Researcher: The target is a YopX domain-containing protein from Listeriaceae. Its site is a largely acidic surface of strands and neighbouring loops, with several hydrophobic side chains among the charges.

Target sequence: MEIKVQKKLASGQVRFESDFGTCEGIWNDDEPESNRKYTVEIEIPEDLTAARLAESDEKHCILETTEDALVHIVGQLEDYEEDGFAVLRLEDSIICFNTQYDEQIEALHGKFIEFEVERIHLSKVGI

The starting minibinder, 71 residues long: NNAARKFAFGRILRVIYEHIKKERGMTPEAKEQFREIRQAVADADFERAIELALEYFPELREEILAFRRSQ

Here is the predicted structure of the unmutated complex.
Amino acid sequence: MEIKVQKKLASGQVRFESDFGTCEGIWNDDEPESNRKYTVEIEIPEDLTAARLAESDEKHCILETTEDALVHIVGQLEDYEEDGFAVLRLEDSIICFNTQYDEQIEALHGKFIEFEVERIHLSKVGI
Amino acid sequence: NNAARKFAFGRILRVIYEHIKKERGMTPEAKEQFREIRQAVADADFERAIELALEYFPELREEILAFRRSQ
Repeated sequence: MEIKVQKKLASGQVRFESDFGTCEGIWNDDEPESNRKYTVEIEIPEDLTAARLAESDEKHCILETTEDALVHIVGQLEDYEEDGFAVLRLEDSIICFNTQYDEQIEALHGKFIEFEVERIHLSKVGI
Repeated sequence: NNAARKFAFGRILRVIYEHIKKERGMTPEAKEQFREIRQAVADADFERAIELALEYFPELREEILAFRRSQ
């Protein structure tokens, strides 16, 4: 995912822009420069449950920090596996995350879904 | 330490998924091979995760080896 770092925040966080909105996340690498573009991978450091996921009425992807300091995410549930592994599609980018397997989540397969998480982690691409 | 390594493996799992999607197709065989790798990562058996990735996806050998060296 291409992002532009706007500002370094406390506790290793950054505020950034992407095609999907303005968001905050934990930066896992050497300190970034403000107003610089990076290609990053996004990780959700928690397992999600069916109660936290819902079908979205949105037809476009969202990645943004809310007024309540949560990360609001909208994307297409591209794949869902029996071990609870999920793949969220945001245009040319994916976010992989884990769930407690649930048939209610399986019923969302192929649809746009929305959920909120407390935090995300960012890692630069370039092993 | 295991948590940090699991996050680092997120990159290689994404690379494998995209490769399956674009080049192999989401066949039952590819899905099972990918599941075995995910299970090894979940078990913190990182050497096994790399071995399985190299065995099942030899066409990704250079990316997998570069990832291993970065660990």

How do the two meet?

Modeller: All the structures and outcomes here are computed, with no binding measurements behind them. On binder helix 1, F7 lies against target E43, P45 and H121, while R11 and R14 form salt bridges with target E41. Binder Y17 hydrogen-bonds to target E78 and D79 and covers V87 and I94, and binder E18 pairs with target R89. From helix 2, F34 and R38 rest on target F85, with R38 also bridging to target D83.

Researcher: Each trial alters the incumbent, the best binder so far. What does R14Q do?

Modeller: It ranks higher and becomes the incumbent. Glutamine gives up the salt bridge but stays against target E41 and I94 and adds C96, while binder F7 loses touch with target E43. The contacts don't clearly explain the gain, though a charge here seems dispensable.

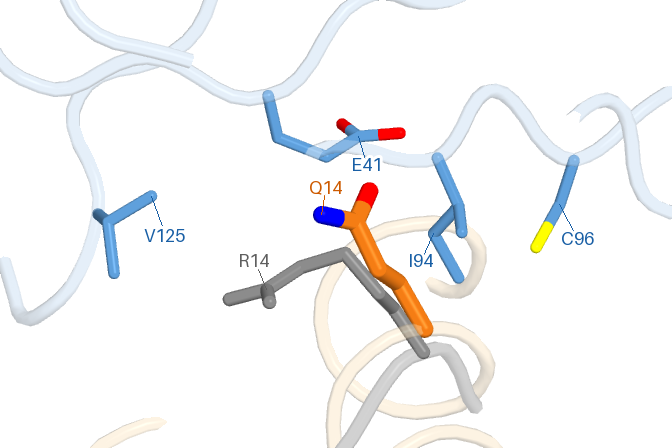
R14Q beside target E41, I94 and C96, with the old side chain gray, the new one orange and target residues blue. Each close-up shows one of several predicted models, with close polar atoms joined by dashes; only those that persist from model to model count as bonds in the text.

Researcher: And F7L, earlier in helix 1?

Modeller: That swap is predicted to be beneficial and is kept. In the incumbent, phenylalanine lies against target P45 and E46, whereas leucine meets E43, P45 and H121. The smaller hydrophobic side chain may settle more easily among them.

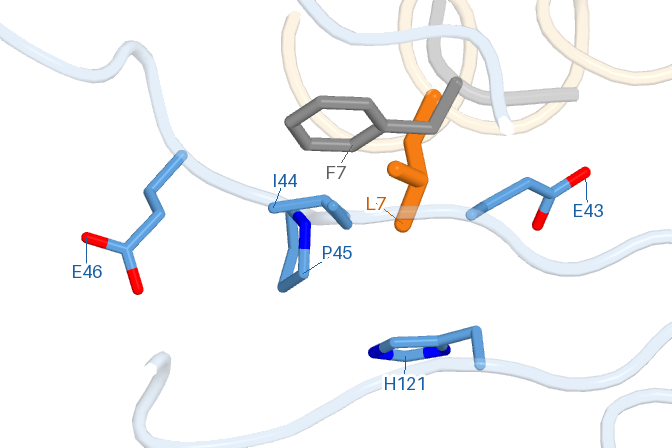
F7L with target E43, P45, E46 and H121.

Researcher: What about Y17T, on the same helix?

Modeller: It ranks far lower, so tyrosine stays. The variant has no reliably predicted binding position. Threonine keeps a hydroxyl, but is probably too short to cover target V87 and I94 while hydrogen-bonding to E78 and D79, as tyrosine does.

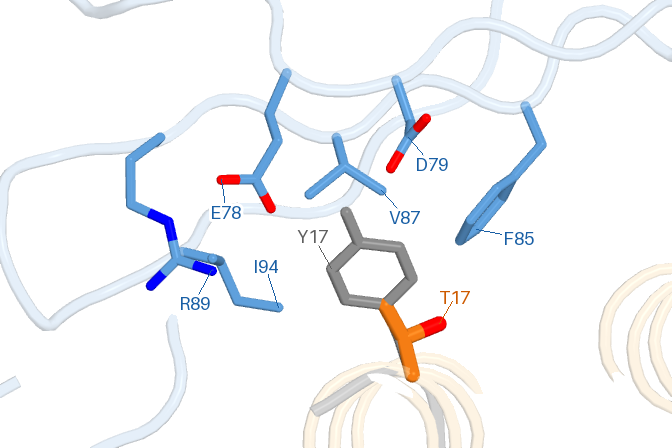
Y17T laid onto the earlier design's pose, with target E78, D79, V87 and I94.

Researcher: How do R11N in helix 1 and R38E in helix 2 fare together?

Modeller: They underperform badly in silico and are discarded. In the incumbent, R11 touches target S123 and R38 meets target E81, D83 and F85, but the variant cannot be placed with confidence. Glutamate near those acids plausibly causes repulsion, although the trial doesn't separate the swaps.

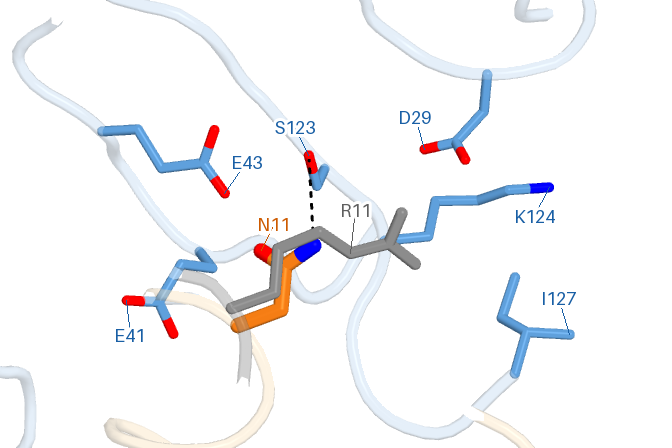
R11N with target E41, E43, S123 and K124.

Researcher: What happens with Q14R, restoring the starting residue?

Modeller: It is predicted to be neutral, and the incumbent keeps glutamine. Arginine retains contact with target E41 and I94, adding salt bridges to E41 and E43 and a hydrogen bond to the I42 backbone. Binder R11 meanwhile leaves target S123. Extra polar contacts need not bring a net gain, perhaps because charged groups must shed water to form them.

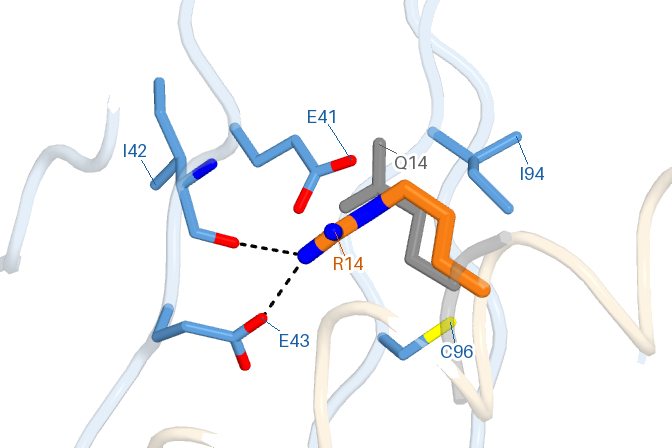
Q14R with target E41, I42, E43 and I94.

Researcher: And R38K, in helix 2?

Modeller: That is expected to reduce affinity sharply, and is dropped. Lysine still bridges to target D83 and touches F85, but misses E81. Some contacts appear elsewhere, while binder L7 loses target E43 and H121, and Y17 loses its hydrogen bond to target D79. Charge alone seems insufficient: arginine's broad, flat guanidinium group may help seat the whole binder.

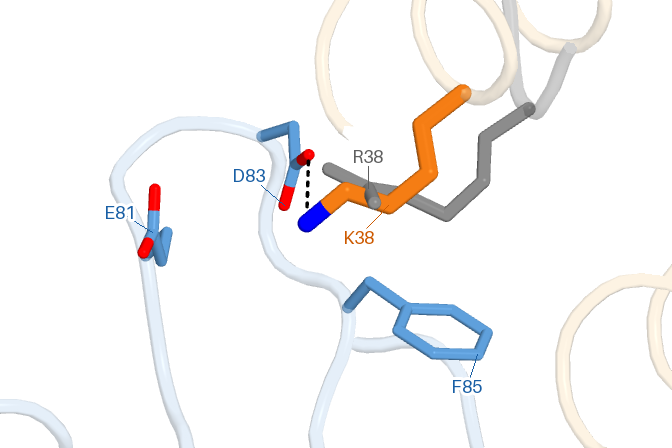
R38K with target E81, D83 and F85.

Researcher: What comes of L13F, in helix 1?

Modeller: It outperforms the incumbent in silico and replaces it. Leucine has no consistent target contact, whereas phenylalanine reaches target F85, suggesting useful packing between aromatic rings. Binder K31 also gains a salt bridge to target E81, though target D79 loses its hydrogen bond with binder Y17 and its salt bridge with binder K21.

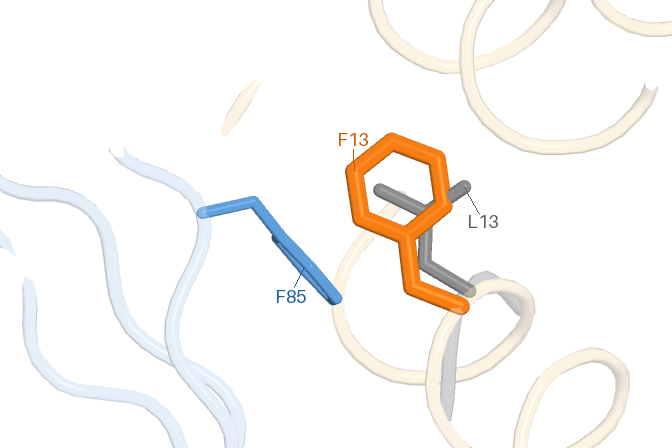
L13F with target F85.

Researcher: How does K31I, in helix 2, compare?

Modeller: It ranks about level, so lysine remains. The salt bridge to target E81 gives way to a glancing contact, while binder R11 and S70 pick up target I127. Those additions may offset the lost charge pair.

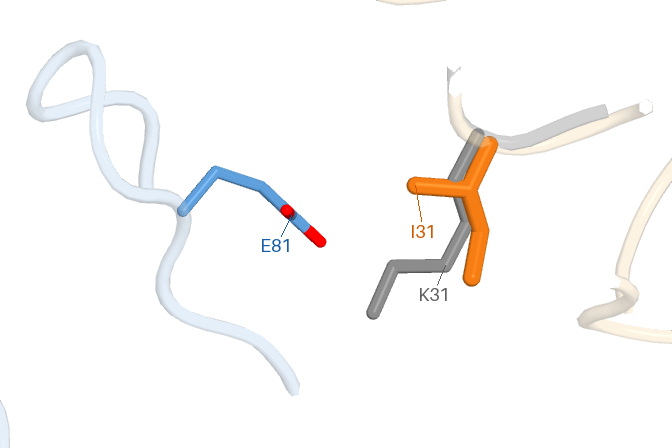
K31I with target E81.

Researcher: What about A53M in helix 3 with A66E in helix 4?

Modeller: The pair is predicted to be neutral and isn't carried forward. Neither alanine engages the target steadily, nor does the methionine, and the glutamate only grazes target I127. Both positions appear to lie outside the main interface.

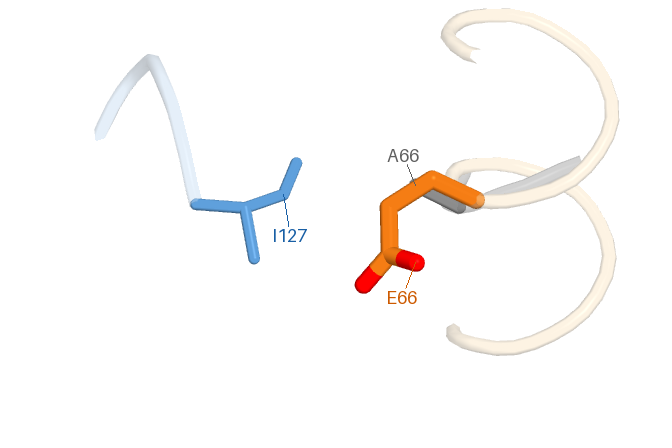
A66E with target I127.

Researcher: Back in helix 2, what does K31Y do?

Modeller: This trial ranks lower, leaving the incumbent in place. Tyrosine surrenders the salt bridge to target E81 and merely brushes D79 and E81. Unlike isoleucine, it brings no new contacts elsewhere, which could explain why they fare differently.

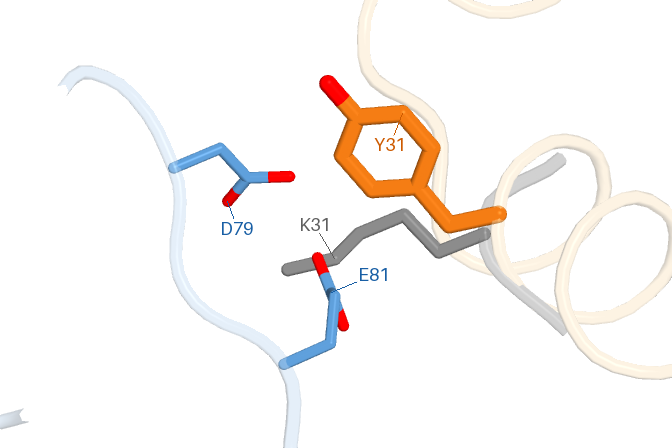
K31Y with target D79 and E81.

Researcher: And Q14R together with I20M, both in helix 1?

Modeller: Together they are expected to enhance affinity, and both enter the incumbent. Arginine again adds salt bridges to target E41 and E43 and a hydrogen bond to the I42 backbone, while binder R11 loses its packing against target E41 and S123. Position 20 has no steady target contact before or after. Q14R alone is neutral in the earlier design lacking F13, but neither swap is isolated in this one, so the credit belongs to the pair.

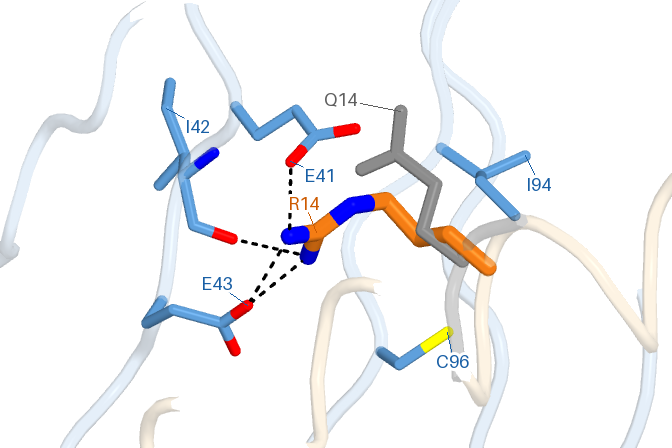
Q14R with target E41, I42, E43, I94 and C96.

Researcher: What is the outcome for R38L?

Modeller: It is predicted to be strongly deleterious, and arginine is retained. No dependable bound arrangement emerges. Leucine could in principle pack against target F85, but it cannot replace the salt bridge to D83. Taken with lysine, this suggests that the position needs both arginine's charge and its shape.

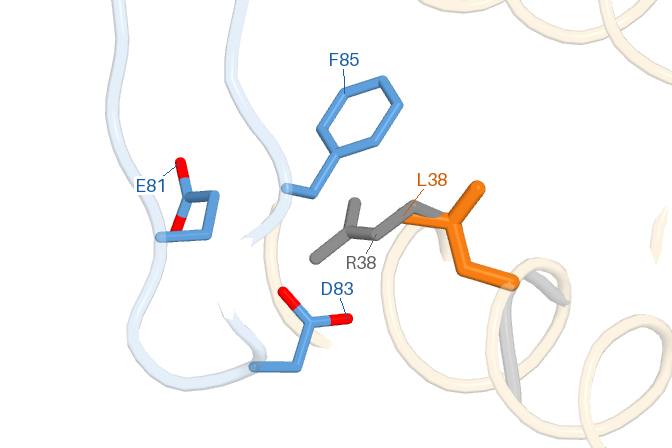
R38L laid onto the earlier design's pose, with target E81, D83 and F85.

Researcher: How about L7H combined with M26N, a swap in a binder loop?

Modeller: The combination ranks far lower and is set aside. Histidine keeps target E43 and P45 but trades H121 for E46, and asparagine lacks methionine's faint contact with target D79. Binder R14 loses its links to target I42 and E43, and binder K21 comes near the similarly charged target R89. The disturbance spreads along the interface, and either swap could be responsible.

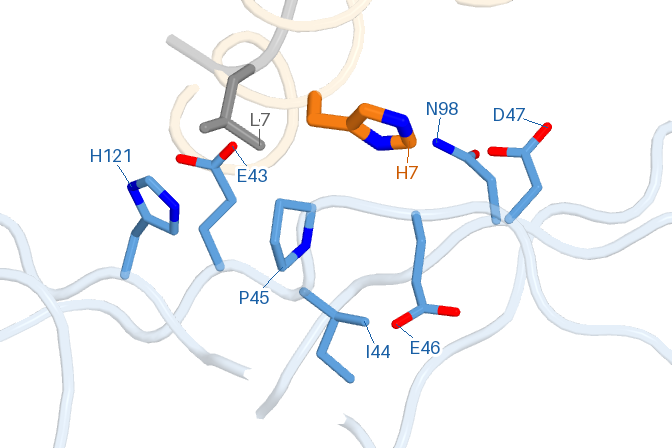
L7H with target E43, P45, E46 and H121.

Researcher: What does Y17R give?

Modeller: A large drop in expected affinity, so Y17 stays. Arginine forms salt bridges with target E78 and D79 and still lies against V87 and I94. However, both it and binder K21 sit close to the positive target R89, and binder K31 loses its bridge to target E81. A neutral aromatic ring probably suits this mix of charges and hydrophobic surface better.

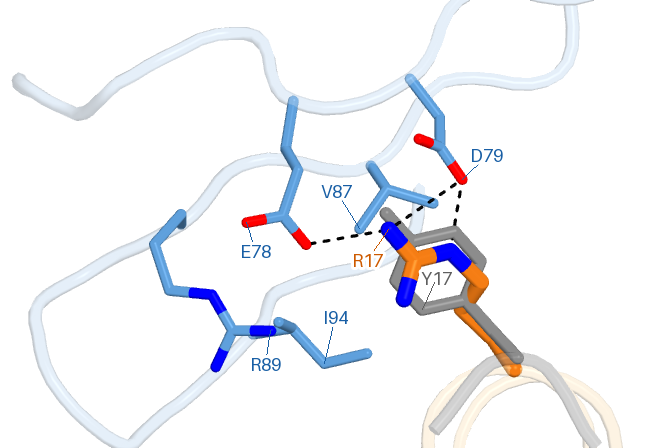
Y17R with target E78, D79, V87, R89 and I94.

Researcher: And L7I, in helix 1?

Modeller: It underperforms in silico and is not adopted. Isoleucine holds target E43 and P45 but loses H121, although binder R11 gains packing against target E41. Since the two side chains are isomers, shape is the likely cause: branching nearer the backbone may keep isoleucine from reaching the histidine.

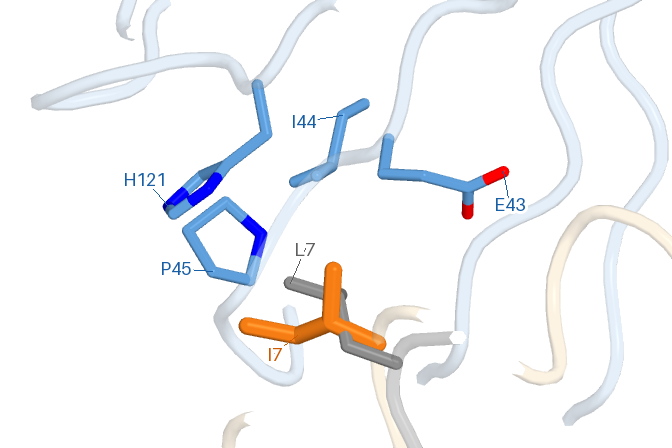
L7I with target E43, P45 and H121.

Researcher: How does R11K fare, one helical turn along?

Modeller: Predicted affinity is essentially unchanged, and the incumbent keeps arginine. Lysine preserves the salt bridge to target E41 and the hydrogen bond to the K124 backbone, adding hydrogen bonds to target S123 and the G126 backbone. Either long, positive side chain seems to serve here.

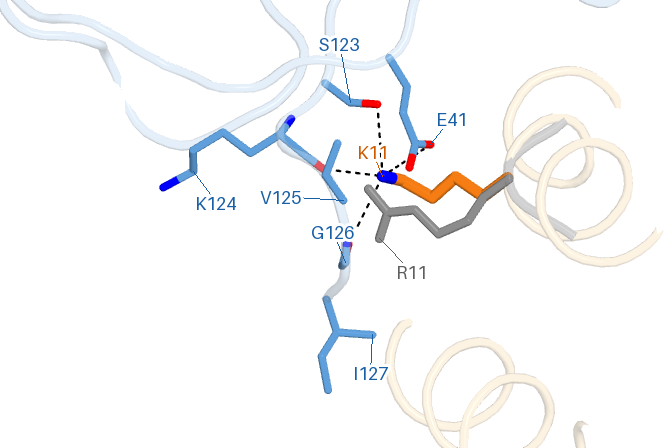
R11K with target E41, S123, K124 and G126.

Researcher: What do K31F and R38N do together in helix 2?

Modeller: They rank far lower, and neither is kept. The prediction finds no trustworthy placement on the target. Neither new side chain is charged, so the salt bridges to target E81 and D83 cannot form. The other swaps at binder position 38 cast suspicion on R38N, but this trial cannot divide the blame.

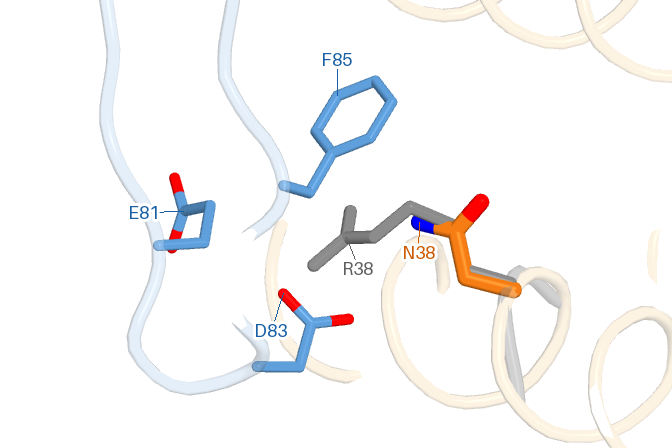
R38N laid onto the earlier design's pose, with target E81, D83 and F85.

Researcher: What about L7K?

Modeller: The swap is predicted to be deleterious, so leucine remains. Lysine touches target E43 without forming a salt bridge and loses P45 and H121, while binder R14 loses its own bridge to E43. Despite the nearby acid, this position appears to reward hydrophobic fit over positive charge.

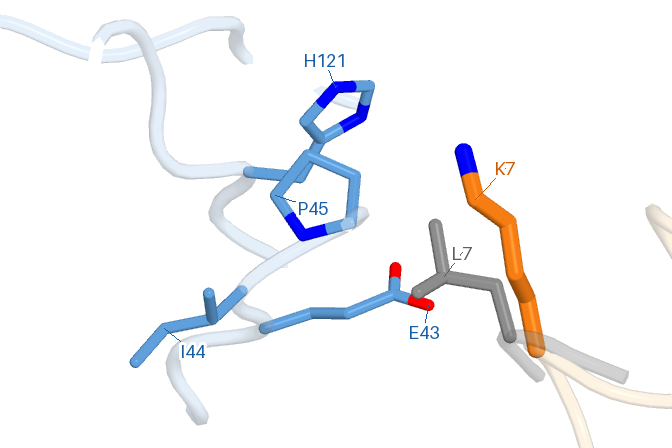
L7K with target E43, P45 and H121.

Researcher: Which design is best overall?

Modeller: The one carrying F7L, L13F and I20M, with position 14 back at arginine. It ranks far higher than the start, and its interface is predicted with confidence.

Final sequence: NNAARKLAFGRIFRVIYEHMKKERGMTPEAKEQFREIRQAVADADFERAIELALEYFPELREEILAFRRSQ

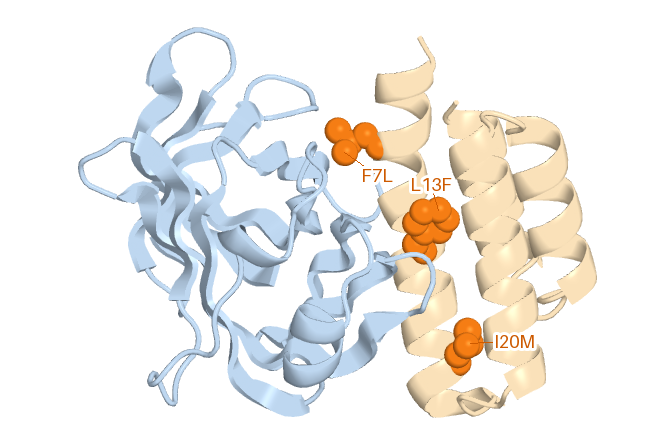
The final complex, with the target pale blue, the binder pale orange and the side chains that differ from the start as orange spheres.

Researcher: So what does this target want from a binder?

Modeller: The predictions favor hydrophobic packing flanked by well-placed charges on helices 1 and 2. Every tested replacement of binder Y17 or R38 ranks far lower: tyrosine covers target V87 and I94 while hydrogen-bonding to E78, and arginine joins target D83 and F85. Binder F13 and F34 add aromatic packing on that same phenylalanine, and leucine is the best fit tried at position 7, against target E43, P45 and H121.

Around these, binder position 11 takes arginine or lysine, and 14 takes glutamine or arginine, the latter paired with M20 in the best design. Binder E18, K21 and K31 bridge to target R89, E78 and E81 respectively, though isoleucine is tolerated at 31. The predictions argue against replacing binder R38 even with lysine, putting a short or positive side chain at 17, using lysine or isoleucine at 7, or placing tyrosine at 31.